Mutating a nanobody against a pectinesterase inhibitor domain

The target, from a pectinesterase inhibitor domain-containing protein of Thalictrum thalictroides: MLESAANIQEQLNSCLDSYLMLVADGYHANEAFNKKDYTGMLVNGQAISAGATKCEDVFKASPSPSYLTDRNLKMAILGQMIATMSTKFN

The starting nanobody: QVQLVESGGGLVQAGASLRLSCAASGSTFNNDHDRVGWYRQAPGKQRELVAAIINFRDTINYADSVKGRFTISRDRAKNMVYLQMNSLKPEDTAVYYCNFIERTGPYYTDSWGQGTQVTVSS

A model of the two together, with the target as the first chain:
Amino acid sequence: MLESAANIQEQLNSCLDSYLMLVADGYHANEAFNKKDYTGMLVNGQAISAGATKCEDVFKASPSPSYLTDRNLKMAILGQMIATMSTKFN
Amino acid sequence: QVQLVESGGGLVQAGASLRLSCAASGSTFNNDHDRVGWYRQAPGKQRELVAAIINFRDTINYADSVKGRFTISRDRAKNMVYLQMNSLKPEDTAVYYCNFIERTGPYYTDSWGQGTQVTVSS
């Protein structure tokens, strides 16, 4: 039980690290949009979706907290929406 | 080609300090999407995150087990990353790995060093 709690904590810390990197992706997607750099917007949107999926995959072999699964899904959709919008402005 | 070389490991008594260094080459890792950090792996356990610096806004993340005792830092000019480990415990005994992440397009790529052994005796 203590070993399992420590493993979950380490997985959550790794996933938090991934989410902190997504902050840069979101910031630069917005900057790319403001500069009409729609390729940059696309790339950053795809990176957000990939990062959220990578975080969800960390919990694939164990019971994952339902809280993180919902957030990962929402973030992956957000990244996909950003990427899709970039193609509409070309 | 990215290369990472760790140094500074050793055998110390509980309560002692050590400073690990990681020399990087082949990339500067100066992009906002880049990340540098340290992982560790004890015998029979999975590799775990110890500390990371995310270049965007210089955001630092520590594992709960090392907060207040370990400090990650970097010297961008020398392309070096450091881990200052204070108040070492036997539980900190592990191989410590330097890990750098860079983004190409939408994809993140990990680079790993060979590892340096830290052994903390009681």

The site is helical. Target residues L20, M21, V23 and A24 form a nonpolar patch flanked by acidic D17 and D25, with Y27 and H28 beyond. The stretch from V43 to K54 meets the nanobody's CDR3 loop. Numbering is sequential along each chain and follows no antibody scheme. All structures and binding outcomes here are computer predictions, not measurements. Each round is compared with the baseline, the best design so far.

Round 1 makes I101K in CDR3, which is expected to help and becomes the baseline. Isoleucine rests against target M21, whereas lysine gives up that contact and lies near the similarly charged target K54. These contacts do not explain the gain.

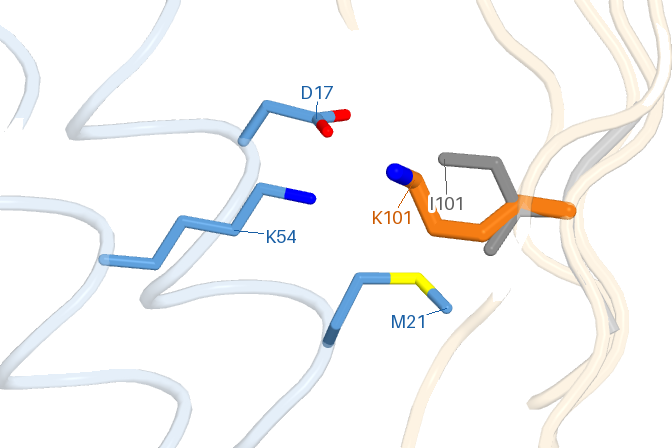
I101K is shown with target D17, M21 and K54, with the old side chain gray, the new one orange and target residues blue. Only one of the repeated predictions is pictured each time, with dashes for its possible hydrogen bonds; the text goes by what most predictions agree on, which may be fewer bonds.

Round 2, D32Y+R35V+T59N, is predicted to bind far worse. In CDR1, Y32 loses the hydrogen bond to target H28, and V35 reaches target L20 and M21 but cannot keep the salt bridge to D17. In CDR2, N59 leaves target L20. The pose shifts, and binder H33 separates from target A24 and D25. Lost polar pairings plausibly matter, but no single mutation can be blamed.

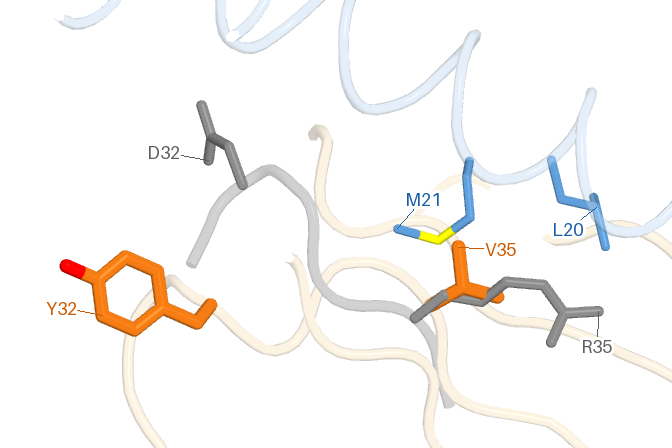
R35V and D32Y are shown with target L20 and M21, the old binder overlaid on the new pose.

Round 3 places I54Y in CDR2, and it is computed to be favorable. Tyrosine preserves isoleucine's contacts with target L20 and M21 while also touching and hydrogen bonding to D17. A ring tipped with a hydroxyl seems well suited to this border between nonpolar and acidic surface. Y54 joins the baseline.

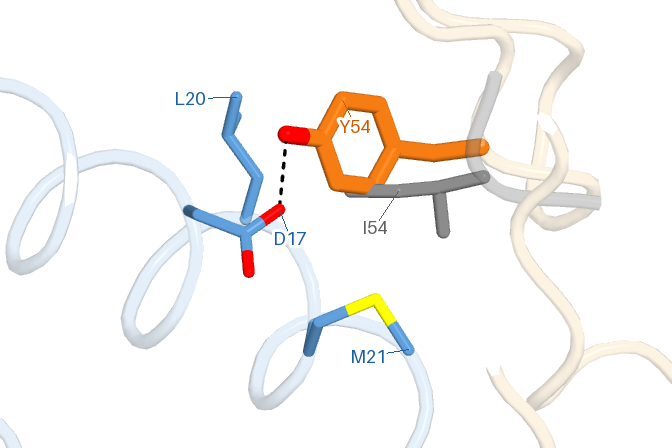
I54Y is shown with target D17, L20 and M21.

Round 4, Y54M, is predicted to be very damaging. Methionine still covers target L20 and M21 but offers nothing to D17. Since isoleucine also lacks that interaction, tyrosine's advantage probably lies in reaching the acid.

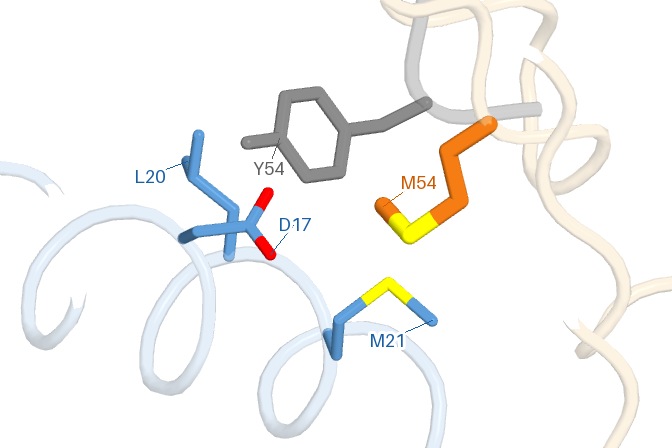
Y54M is shown with target D17, L20 and M21.

Round 5 combines R103L+G105Y+P106E in CDR3 and is expected to hurt greatly. In the baseline, R103 forms a salt bridge with target D25 and a hydrogen bond with N44, while P106 lies against target V43, Q46 and A47. The variant cannot be placed reliably, so losing these interactions is only a likely explanation.

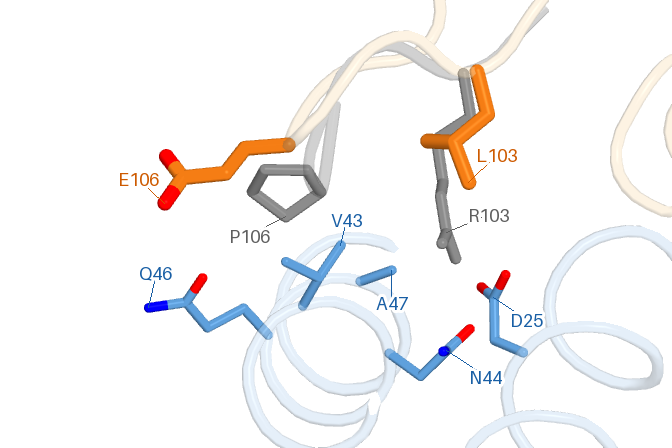
R103L and P106E are overlaid on the earlier pose, with target D25, V43, N44, Q46 and A47.

Round 6 makes P106L alone, which is predicted to bind worse. Leucine keeps target Q46 but loses V43 and A47. Proline's compact ring may fit this surface better, or its restricted backbone may hold the loop in shape.

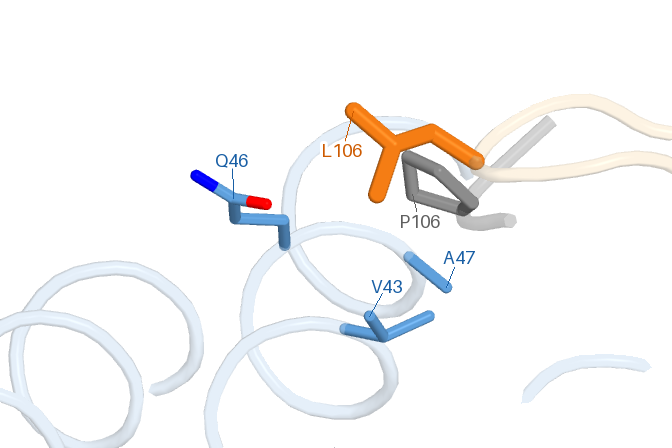
P106L is shown with target V43, Q46 and A47.

Round 7, N61R in CDR2, is predicted to be tolerated, with essentially no change. Arginine trades contact with target L20 for contact with L16 and hydrogen bonds to N13. The cost of ordering a long, flexible side chain may offset the new bonds. The baseline keeps N61.

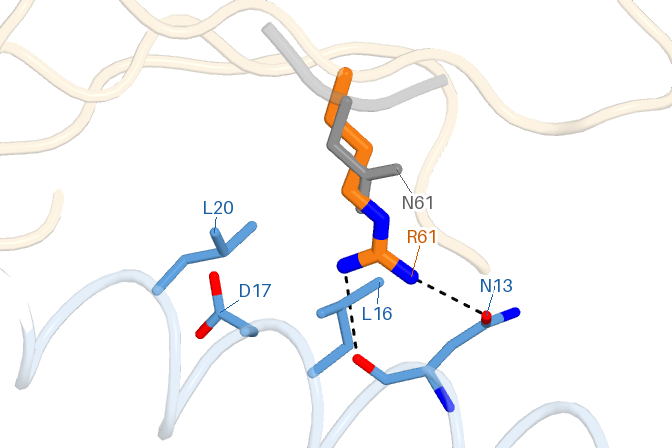
N61R is shown with target N13, L16, D17 and L20.

Round 8 tries N61L, which is computed to be about neutral and is not adopted. Leucine contacts target L16 in place of L20. With amide, charged and nonpolar side chains faring alike, this position appears to contribute little.

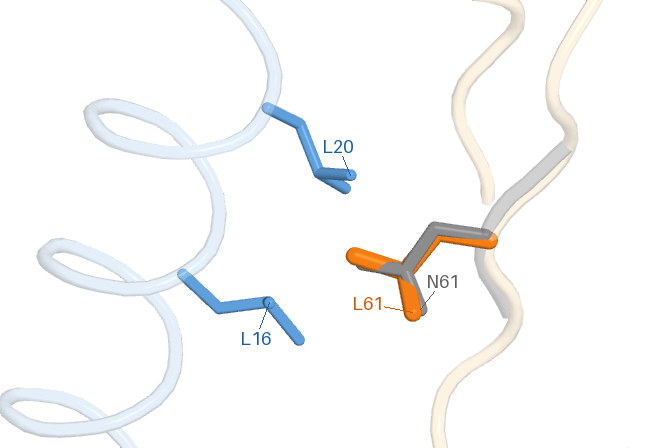
N61L is shown with target L16 and L20.

Round 9, K101F, is computed to be unfavorable. In the current baseline, K101 touches target M21 and forms a salt bridge with D17. Phenylalanine retains only the M21 contact, suggesting that the charge pair is worth more than relief from the nearby target K54.

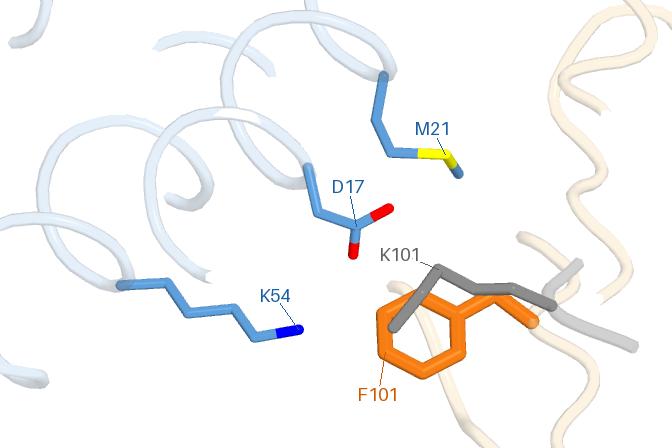
K101F is shown with target D17, M21 and K54.

Round 10 introduces D34Q+R35K+F56Y, which is predicted to bind better and becomes the baseline. K35 keeps the salt bridge to target D17, and Y56 covers target V23, A24 and Y27 as phenylalanine does. Q34 only grazes target M21. Elsewhere, the backbone of binder L49 gains a hydrogen bond to target E10. Removing a negative charge near an acidic site may help, but the mutations' separate effects are unknown.

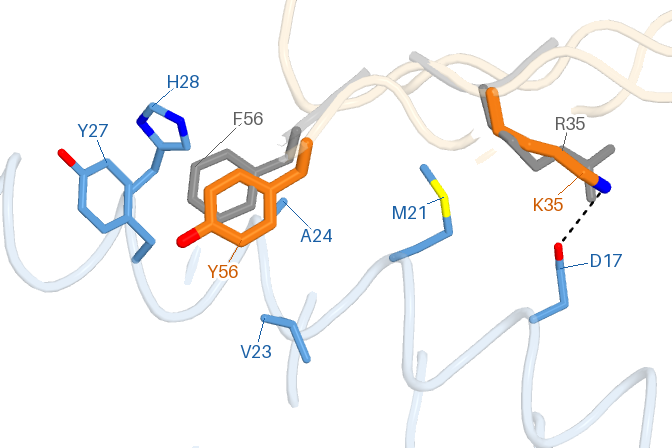
F56Y and R35K are shown with target D17, M21, V23, A24, Y27 and H28.

Round 11, P106M, is expected to hurt severely. Methionine touches target Q46 and A50 but, like leucine, loses V43 and A47. Binder H33 also loses its packing against target A24, D25 and H28, so the disturbance seems to spread from CDR3 to CDR1.

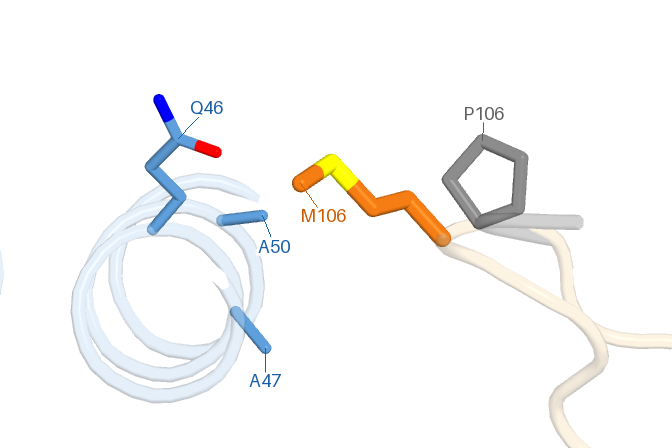
P106M is shown with target Q46, A47 and A50, the old binder overlaid on the new pose.

Round 12 makes D32K+K35H+Y56A, which is predicted to be damaging. K32 gains a salt bridge to target E31 but approaches the target's own K35. Binder H35 lacks the salt bridge to target D17, A56 no longer reaches target V23, and binder H33 lets go of target A24 and D25. The new charge pair apparently cannot repay these combined losses.

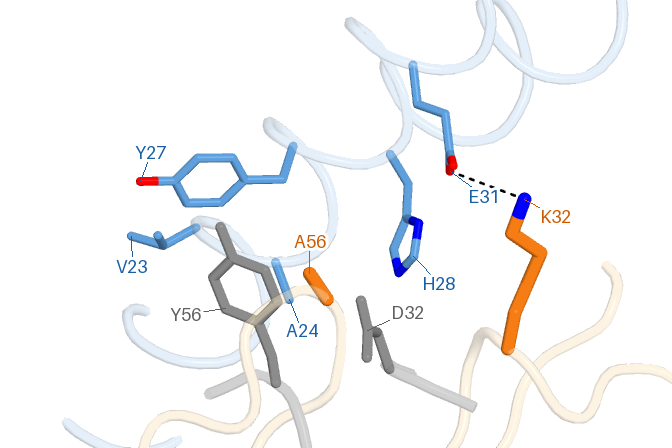
Y56A and D32K are shown with target V23, A24, Y27, H28 and E31.

Round 13, Y108I in CDR3, is predicted to bind much worse. Tyrosine lies against target M21 and D25 and hydrogen bonds to the latter, whereas isoleucine merely brushes K54. Binder R103 also loses its bond to target N44. Like Y54, Y108 appears to join the nonpolar patch to an adjacent acid, which a short aliphatic side chain cannot do.

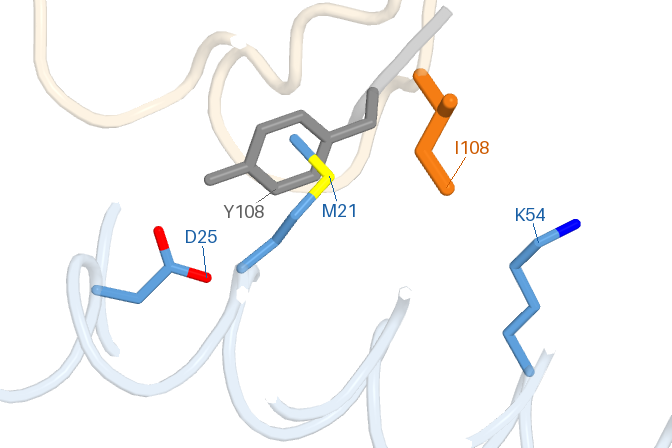
Y108I is shown with target M21, D25 and K54.

Round 14 tests N61S+Y107K+Y108N, computed to be strongly unfavorable. S61 makes only glancing contacts, K107 gives up target A50, and N108 loses target M21 and D25. Given round 13, removing Y108 could account for much of the decline, although the other mutations may contribute.

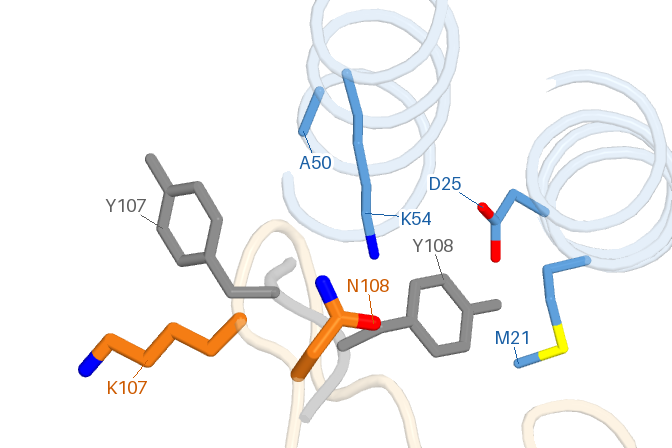
Y108N and Y107K are shown with target M21, D25, A50 and K54.

Round 15, K101I, restores the starting residue and is expected to hurt. Isoleucine scarcely reaches target D17 and M21, and the salt bridge disappears. As with phenylalanine, the result points to a preference for positive charge here.

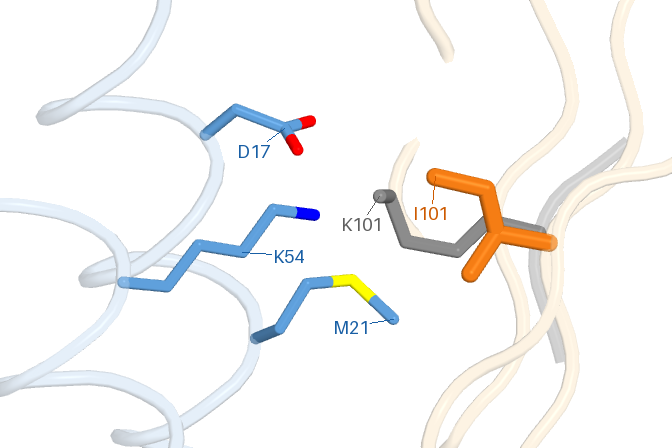
K101I is shown with target D17, M21 and K54.

Round 16 combines D32S+G105F+Y108P and is predicted to be highly damaging. It replaces the side chains that hydrogen bond to target H28 and D25, and both losing glycine and adding proline could reshape CDR3. No dependable pose emerges, so the cause remains uncertain.

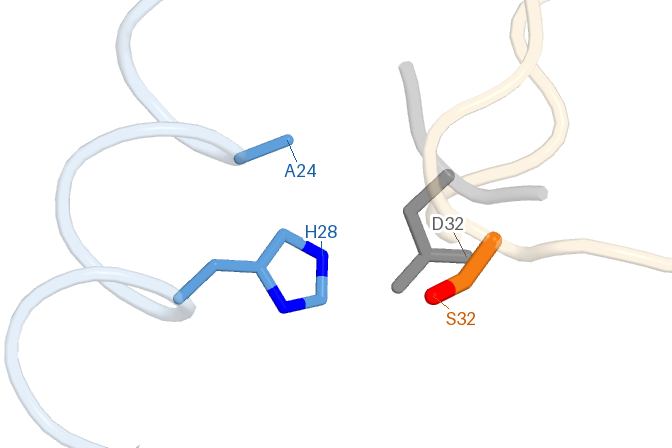
D32S is shown with target A24 and H28.

The best design overall is the baseline from round 10. It carries D34Q+R35K+I54Y+F56Y+I101K and is predicted to bind far better than the starting nanobody, with a confidently modelled interface.

Its sequence: QVQLVESGGGLVQAGASLRLSCAASGSTFNNDHQKVGWYRQAPGKQRELVAAIYNYRDTINYADSVKGRFTISRDRAKNMVYLQMNSLKPEDTAVYYCNFKERTGPYYTDSWGQGTQVTVSS

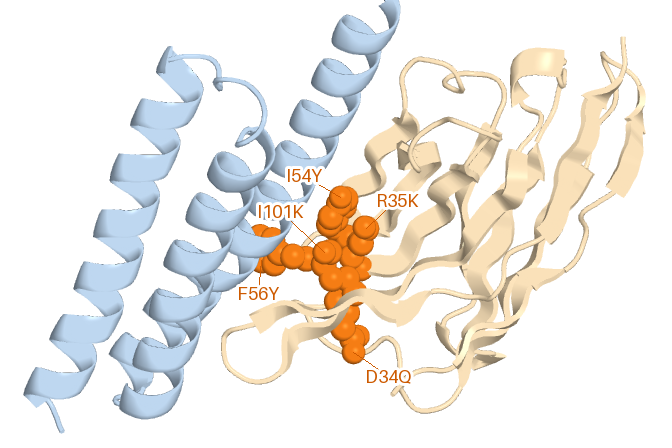
The final complex is shown with the target pale blue, the binder pale orange and side chains that differ from the start as orange spheres.

The predictions favor a binder that covers the nonpolar patch around target M21 while pairing with the acids on either side. For target D17, that means positive side chains at binder positions 35 and 101 and tyrosine at 54. For target D25, it means tyrosine at 108, accompanied by H33 and R103. Proline is favored at 106, against target V43, Q46 and A47. Single mutations support Y54, K101, P106 and Y108. The case for the others, and for an aromatic ring at 56 and D32 beside target H28, rests on contacts and combined mutations.

The predictions argue against purely nonpolar residues at binder positions 54, 101 and 108, longer side chains in place of P106, and combinations that break a salt bridge to target D17 or draw binder H33 away from its helix. Position 61 accepts varied chemistry, but extra hydrogen bonds there bring no predicted gain.